Scientist: The target is a Nudix hydrolase domain-containing protein from Bacillales, and the binder is an antibody Fv.

Target: MQGIYFINEQIHINGLSLDESSVFQQAALKEYMEERGITPVKLNPYQLHQHYTIPHALLYDLRLHKRQVDCLMMYSNESIEDFATTYPARWLILKSYFDRIMTAV

Starting design: VH: QITLKESGPTLVKPTQTLTLTCTFSGFSVDEDNTLVSWIRQPPGKALEWLALISYDDEKLNNPSLKSRLTVTKDTSKNQVVLTMTNMDPVDTATYYCARSQLEVSFAYWGQGTLVTVSS VL: DIQMTQSPSSLSTSVGDRVTITCRASQGVLSGVAWYQQKPGKAPKLLIYEASNLQSGVASRFSGSGSGTDFTFTISSLQPEDVATYFCQQDLYVPTTFGQGTKLEIK

Computed backbone of the complex, before any changes:
Amino acid sequence: MQGIYFINEQIHINGLSLDESSVFQQAALKEYMEERGITPVKLNPYQLHQHYTIPHALLYDLRLHKRQVDCLMMYSNESIEDFATTYPARWLILKSYFDRIMTAV
Amino acid sequence: QITLKESGPTLVKPTQTLTLTCTFSGFSVDEDNTLVSWIRQPPGKALEWLALISYDDEKLNNPSLKSRLTVTKDTSKNQVVLTMTNMDPVDTATYYCARSQLEVSFAYWGQGTLVTVSS
Amino acid sequence: DIQMTQSPSSLSTSVGDRVTITCRASQGVLSGVAWYQQKPGKAPKLLIYEASNLQSGVASRFSGSGSGTDFTFTISSLQPEDVATYFCQQDLYVPTTFGQGTKLEIK
Repeated sequence: MQGIYFINEQIHINGLSLDESSVFQQAALKEYMEERGITPVKLNPYQLHQHYTIPHALLYDLRLHKRQVDCLMMYSNESIEDFATTYPARWLILKSYFDRIMTAV
Repeated sequence: QITLKESGPTLVKPTQTLTLTCTFSGFSVDEDNTLVSWIRQPPGKALEWLALISYDDEKLNNPSLKSRLTVTKDTSKNQVVLTMTNMDPVDTATYYCARSQLEVSFAYWGQGTLVTVSS
Repeated sequence: DIQMTQSPSSLSTSVGDRVTITCRASQGVLSGVAWYQQKPGKAPKLLIYEASNLQSGVASRFSGSGSGTDFTFTISSLQPEDVATYFCQQDLYVPTTFGQGTKLEIK
């Protein structure tokens, strides 16, 4: 199973600082992927990290490559809630590139 | 070959409910991550997006019309149905169904059907 | 709702001329703009999506540019078959909204 994982750098997971929250999400998702045998996918060769932090950038790369991916992973639904509420049409399109959306919690 | 075709009444009286059907060929409404929209165009006016229904039955409506619109999907007939209540002469327009896939822009359109609302 | 203001409302020019049509969004829409061609009695035809991407099967004389609030559509050398009305659309925010159109004619 191949997946893309998303880290929201603008939320305070479990009341952590933004930096601590980002590190926590990364660690939790790394463990989640290892437990389930999920291989991270890198769509953009210029991507600095193995993960995405900006939903619009992820959508741009998915559109450019016209690529279906097995799953999109995030720590919790809070990670995507602002994007999904603010840009509901873009969220529908983003979800369409994945067979499933998965959360660690 | 992907095609869309609108069908339904061409004349409706004020206060009546309009029901339009979009029939698809060359794809299933449940496959290919398809989004189907209804869009109307009053004579000589800008296009107005009405609503969409997704491959997984999620719906978005134009907020200005939300209470009047219902969009449903019939997978067995490969159809999407628009219902619009309390029709008024200002609703006179050509009604289109349109498909998008992987983008929000509409690459495939039906030929449209003119609906006139008058006494 | 995001208002898309298109300019000019009509344009009359000669075969071979460069045509430029602009579209302004009432607030930023990133690159979420598409351009359509519509001939009388016909459904719209998608030409450009995401501000600058040419739709498959569309002639290379059509192009688009811009981001944020200001967008431009260009026909590099007008052909007789390009007589139509052209509209922009923003597709970032719900409801997706369209410009009023620019009617293009040949002198």

How does the starting design sit?

Colleague: Every structure and outcome here is computed rather than measured. Numbering runs sequentially along each chain; H: and L: mark the binder's heavy and light chains, and unprefixed residues are the target's.

The Fv covers a mostly helical patch. Its heavy chain lies along Pro88 to Tyr97, while its light chain meets His56, Arg63 and the stretch from Tyr87, in a loop, to Arg90. This is our working design until a step improves on it.

Scientist: How does L:Val94Tyr look for binding?

Colleague: Poor; predicted binding deteriorates sharply. This CDR-L3 valine rests against Pro88 and Ala89, and with tyrosine the Fv has no reliable placement. The ring is probably too large.

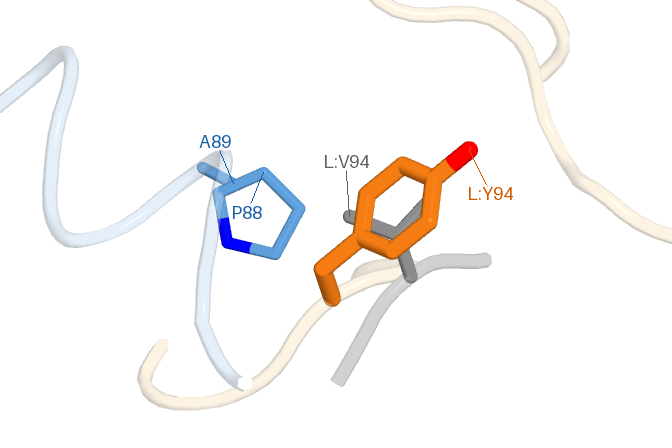
L:Val94Tyr near Pro88 and Ala89, with the old side chain gray, the new one orange and target residues blue. Here and below, any dashes link polar atoms that lie close in one sampled model; the discussion ignores those that don't recur across predictions.

Scientist: Tell me plainly whether H:Leu102Asn with L:Gln55Leu helps or harms.

Colleague: Neither, really, in the prediction, so we keep neither. In CDR-H3, asparagine preserves leucine's contact with Tyr97 and adds a hydrogen bond to Ser96, but H:Tyr55 loses its bond to the Ser96 backbone, perhaps cancelling the gain. The CDR-L2 position makes no lasting contact either way.

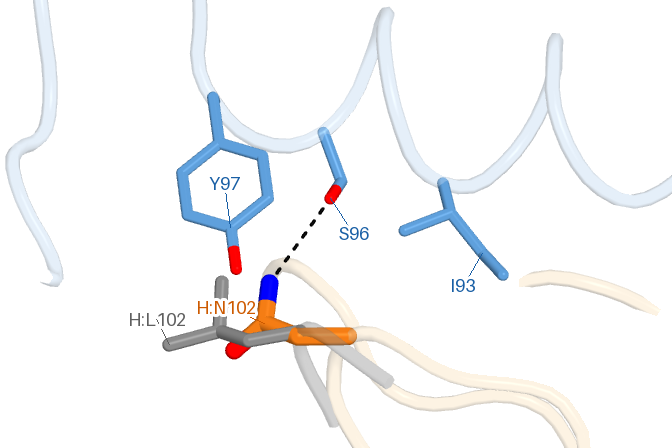
H:Leu102Asn beside Ile93, Ser96 and Tyr97.

Scientist: Any binding benefit from L:Asp91Thr with L:Leu92Val?

Colleague: No predicted benefit, no harm, and the working design stands. In CDR-L3, threonine gives up aspartate's salt bridge to Arg90, while valine touches Tyr87 and Arg90 as leucine does. H:Asn33 gains a hydrogen bond to Ser96, and CDR-H3 loses contacts with Ile93 and Tyr97. It's unclear why these losses cost so little.

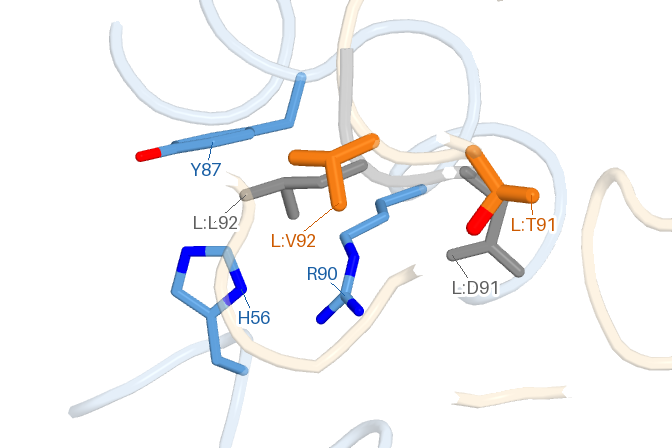
L:Asp91Thr and L:Leu92Val with His56, Tyr87 and Arg90.

Scientist: Does L:Asp91Trp do anything to binding at all?

Colleague: Yes, it greatly weakens predicted binding. The Arg90 salt bridge goes and no convincing complex forms. Since threonine is tolerated in the previous pair, I suspect bulk more than lost charge.

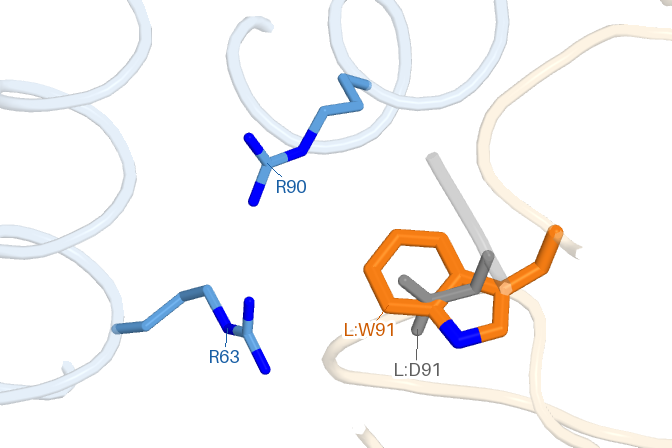
L:Asp91Trp near Arg63 and Arg90.

Scientist: Does H:Asn33His with L:Leu92Asn retain, exceed or fall short of the working design's binding?

Colleague: It's predicted to fall far short, with no dependable pose. H:Asn33, in CDR-H1, sits against Ser96, and L:Leu92 against Tyr87 and Arg90. Histidine may crowd the first site, or polar asparagine may pack poorly at the second; I can't separate them.

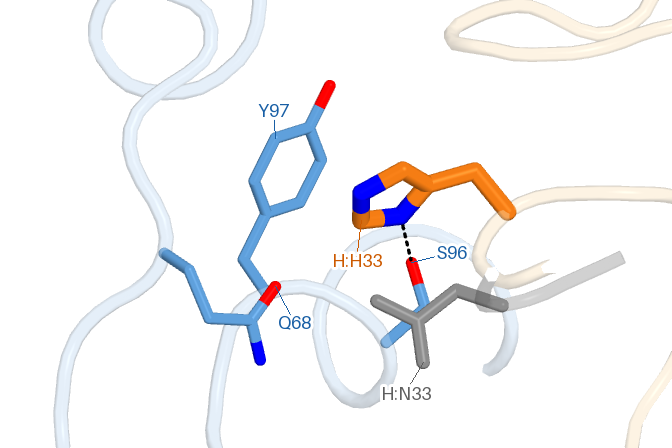
H:Asn33His with Gln68, Ser96 and Tyr97.

Scientist: Does H:Leu60Glu favour binding or disfavour it?

Colleague: Strongly disfavours it, as modelled. This CDR-H2 leucine covers Pro88, Ala89 and Leu92, and the variant finds no settled position. Burying a charge against those nonpolar residues is probably costly.

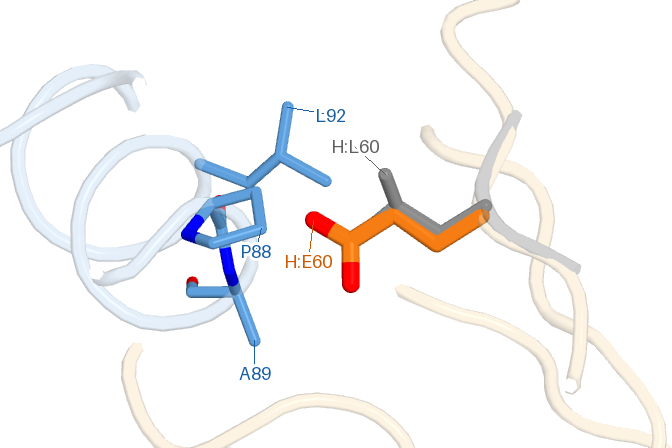
H:Leu60Glu laid onto the earlier design's pose, near Pro88, Ala89 and Leu92.

Scientist: How does H:Asp56Leu with L:Leu92Pro look?

Colleague: Poor; computed binding drops steeply and the placement becomes uncertain. The CDR-H2 aspartate only grazes Lys95, though its charge may matter. Proline could distort CDR-L3 where leucine meets Tyr87 and Arg90. Either edit could be responsible.

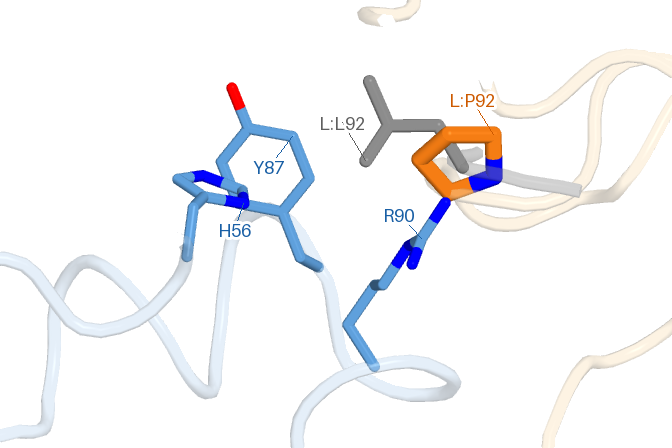
L:Leu92Pro beside His56, Tyr87 and Arg90.

Scientist: Plainly, does H:Glu58Met with H:Leu102Asn help or harm?

Colleague: It harms predicted binding badly, leaving no trustworthy pose. In the working design, H:Glu58 of CDR-H2 lies against Leu92 and forms a salt bridge with Lys95, while H:Leu102 touches Tyr97. The asparagine is tolerated in an earlier pair, so suspicion falls on methionine.

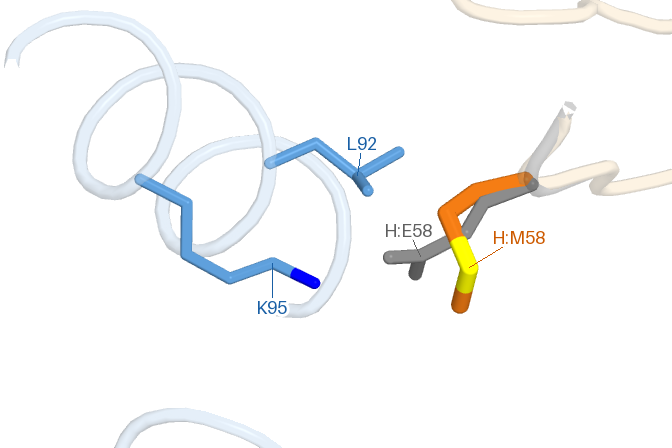
H:Glu58Met laid onto the earlier design's pose, with Leu92 and Lys95.

Scientist: Any benefit from H:Glu58Met alone?

Colleague: None. It's a large predicted liability by itself, again without a clear pose. Methionine could still pack against Leu92, but it can't pair with Lys95, which suggests that negative charge matters here.

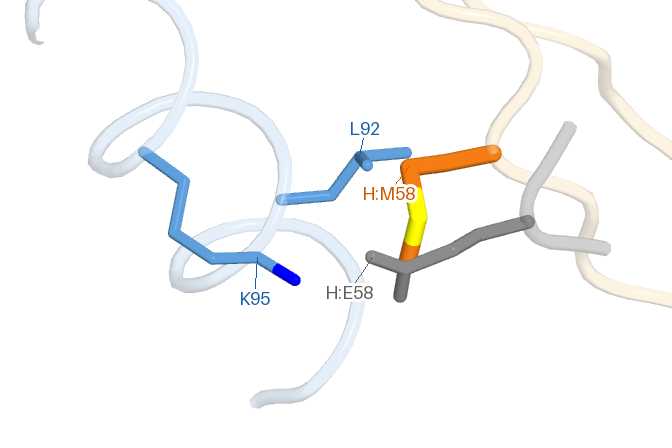
H:Glu58Met near Leu92 and Lys95.

Scientist: Does H:Leu60Lys do anything to binding?

Colleague: Yes, modelled binding weakens severely, and the Fv no longer docks convincingly. With both charges failing here, Pro88, Ala89 and Leu92 seem to need leucine's nonpolar cover.

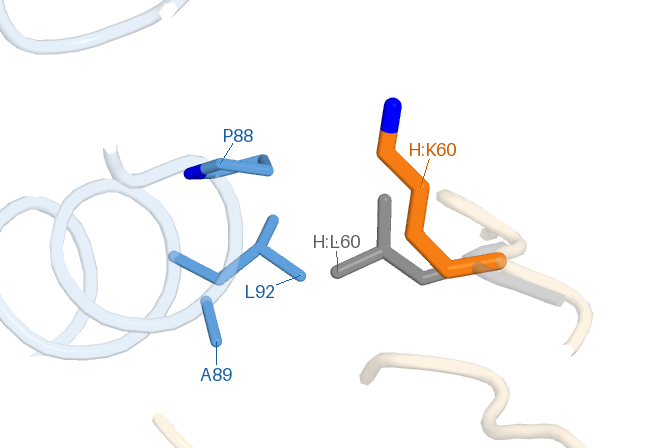
H:Leu60Lys laid onto the earlier design's pose, beside Pro88, Ala89 and Leu92.

Scientist: Does H:Asn33Gly retain, exceed or fall short of the working design's binding?

Colleague: Exceeds it in the prediction, and becomes the working design. Asparagine presses against Ser96, whereas glycine only brushes it and Ile93. Elsewhere, H:Leu35 and H:Ser54 now reach Leu92, and H:Asp56 forms a salt bridge with Lys95. Removing the side chain may let the heavy chain's loops settle closer.

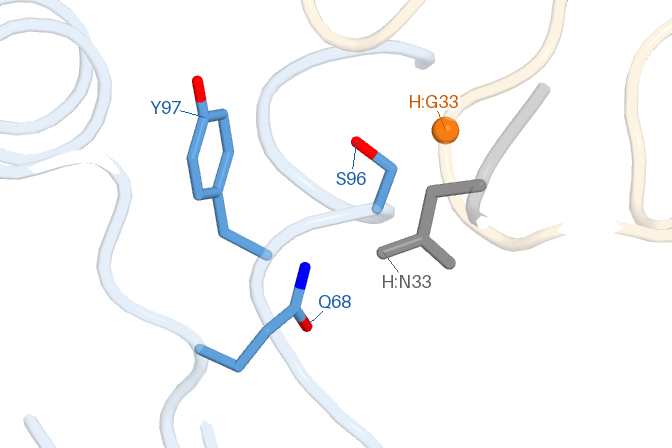
H:Asn33Gly with Gln68, Ser96 and Tyr97.

Scientist: Does L:Val94Ala favour binding or disfavour it?

Colleague: It's predicted to disfavour it heavily. Valine contacts Pro88 in the working design, and alanine yields no reliable complex. Given the tyrosine result, this spot seems to need a side chain close to valine's size.

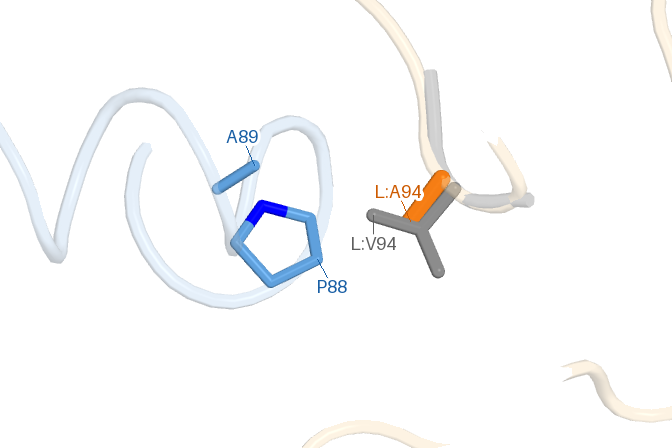
L:Val94Ala beside Pro88 and Ala89.

Scientist: How does H:Asp32Ile with H:Leu102Gly look?

Colleague: Promising: predicted binding improves, and both carry forward. In CDR-H1, isoleucine packs against Ser96, which aspartate hardly reaches. Glycine gives up leucine's packing with Tyr97 but keeps the backbone hydrogen bond to it. The pair wins despite losing the contact of H:Ser54 with Leu92 and the hydrogen bond of H:Tyr55 to Ser96, though I can't credit either edit alone.

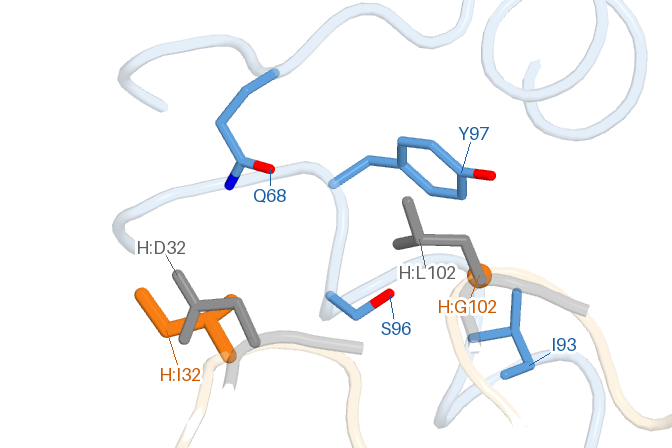
H:Asp32Ile and H:Leu102Gly with Gln68, Ile93, Ser96 and Tyr97.

Scientist: Tell me whether L:Asp91Gln helps or harms.

Colleague: It harms computed binding greatly. Glutamine makes no lasting contact in place of the Arg90 salt bridge, and H:Leu35 slips off Leu92. Threonine also lacks the charge, so its smaller size, its partner edit or the earlier background may explain why it fares better.

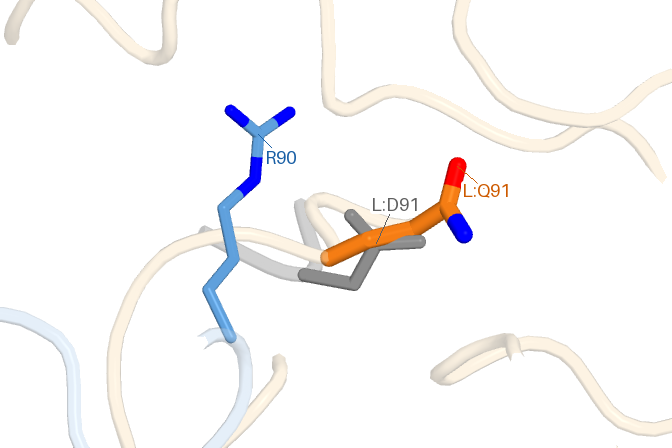
L:Asp91Gln beside Arg90.

Scientist: Any benefit from L:Gly32Leu with L:Tyr93Phe?

Colleague: None; the pair is a predicted liability. Phenylalanine keeps tyrosine's contact with Tyr87. The CDR-L1 leucine leans on Arg90, which glycine only skims, while L:Glu50 and L:Asp91 both lose their salt bridges to that arginine and H:Val104 leaves Ala89. Leucine may be displacing Arg90, but this step doesn't isolate it.

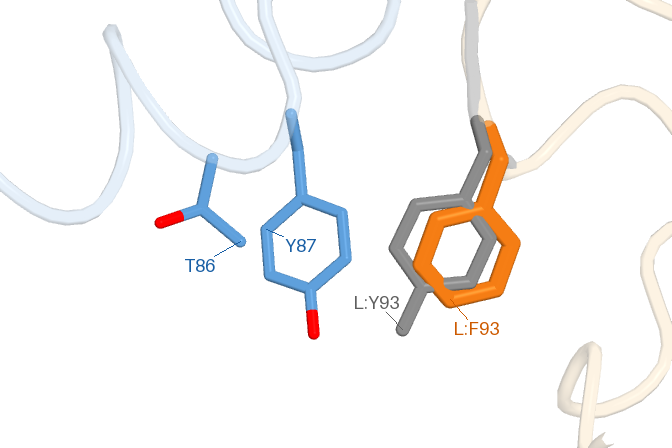
L:Tyr93Phe near Thr86 and Tyr87.

Scientist: Does L:Glu50Asn do anything at all?

Colleague: Yes, it weakens expected binding. This CDR-L2 glutamate bridges to both Arg63 and Arg90. Asparagine holds neither, presumably because it is shorter and neutral, and H:Leu35 also loses Leu92.

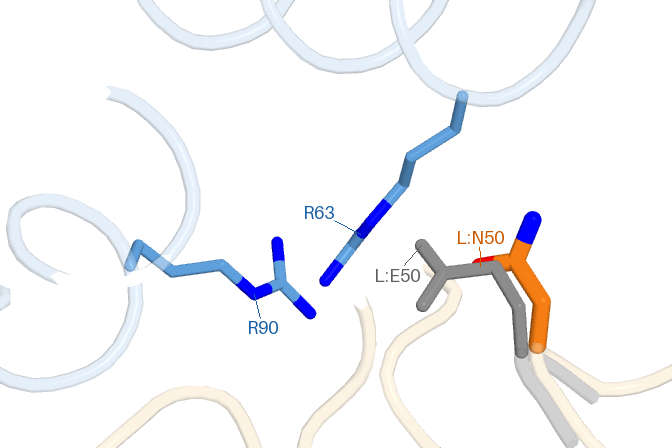
L:Glu50Asn with Arg63 and Arg90.

Scientist: Does H:Glu103Asp retain, exceed or fall short of the working design's binding?

Colleague: Falls short, as modelled. Either acid at this CDR-H3 position packs against Arg63 and forms a salt bridge with it, and L:Glu50 even gains a contact with Tyr60. The contacts don't explain the decline.

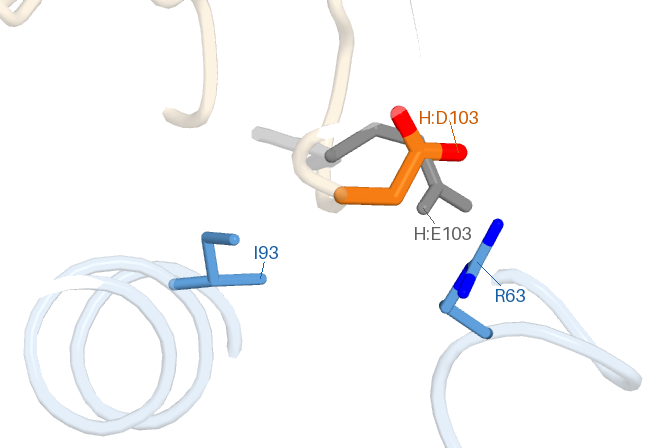
H:Glu103Asp near Arg63 and Ile93.

Scientist: Does L:Thr96Phe favour binding or disfavour it?

Colleague: Favours it in the prediction, so it joins the working design. The CDR-L3 threonine has no stable contact, whereas phenylalanine reaches Ala89, plausibly filling a nonpolar gap. H:Ser54 regains Leu92, and H:Tyr55 forms hydrogen bonds to the backbones of Leu92 and Ser96.

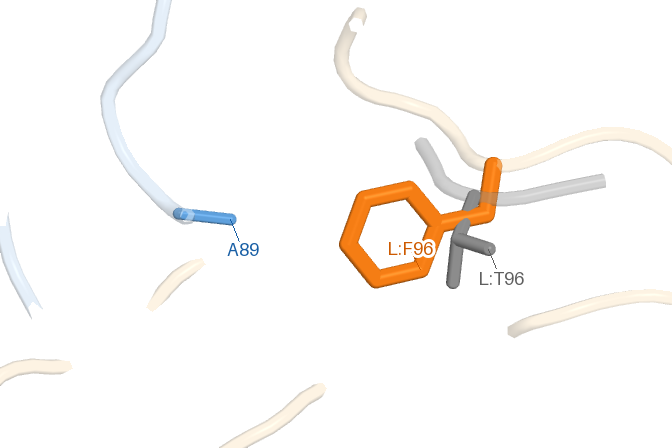
L:Thr96Phe beside Ala89.

Scientist: Which design ranks highest overall?

Colleague: The one carrying H:Asp32Ile, H:Asn33Gly, H:Leu102Gly and L:Thr96Phe. Its predicted binding is far better than the starting design's, and its interface is modelled with confidence.

Final design: VH: QITLKESGPTLVKPTQTLTLTCTFSGFSVDEIGTLVSWIRQPPGKALEWLALISYDDEKLNNPSLKSRLTVTKDTSKNQVVLTMTNMDPVDTATYYCARSQGEVSFAYWGQGTLVTVSS VL: DIQMTQSPSSLSTSVGDRVTITCRASQGVLSGVAWYQQKPGKAPKLLIYEASNLQSGVASRFSGSGSGTDFTFTISSLQPEDVATYFCQQDLYVPFTFGQGTKLEIK

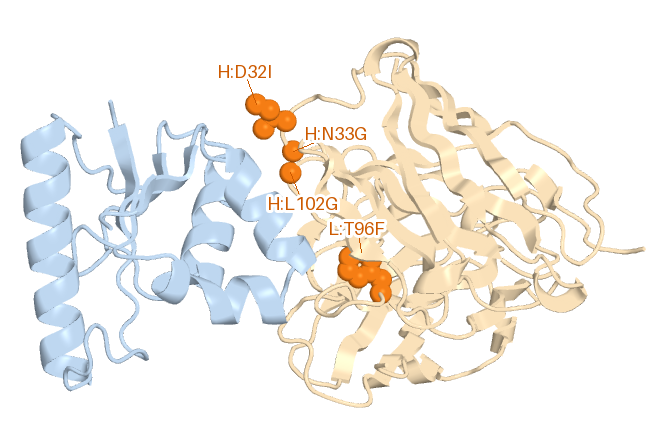
The whole final complex, with the target pale blue, the binder pale orange and side chains that differ from the start as orange spheres.

Scientist: So what does this target want from a binder?

Colleague: The predictions favour well-fitted nonpolar side chains over Pro88, Ala89, Leu92 and Ile93, supplied by H:Leu35, H:Leu60, H:Val104, L:Val94 and L:Phe96, with L:Leu92 and L:Tyr93 against Tyr87.

Around that patch they favour acids facing the basic residues: L:Glu50 and L:Asp91 at Arg90, and L:Glu50 and H:Glu103 at Arg63. Lys95 pairs with H:Glu58 at the start and with H:Asp56 in the final design, where H:Glu58 still rests on Leu92. Near Ser96 and Tyr97 they favour the small H:Gly33, the combination of H:Ile32 with H:Gly102, and backbone hydrogen bonding.

They argue against a charge replacing H:Leu60, a much larger or smaller residue at L:Val94, tryptophan or glutamine at L:Asp91, neutralising H:Glu58 or L:Glu50, and shortening H:Glu103. Bulk at L:Gly32 and asparagine or proline at L:Leu92 also look risky, though that evidence comes only from paired edits.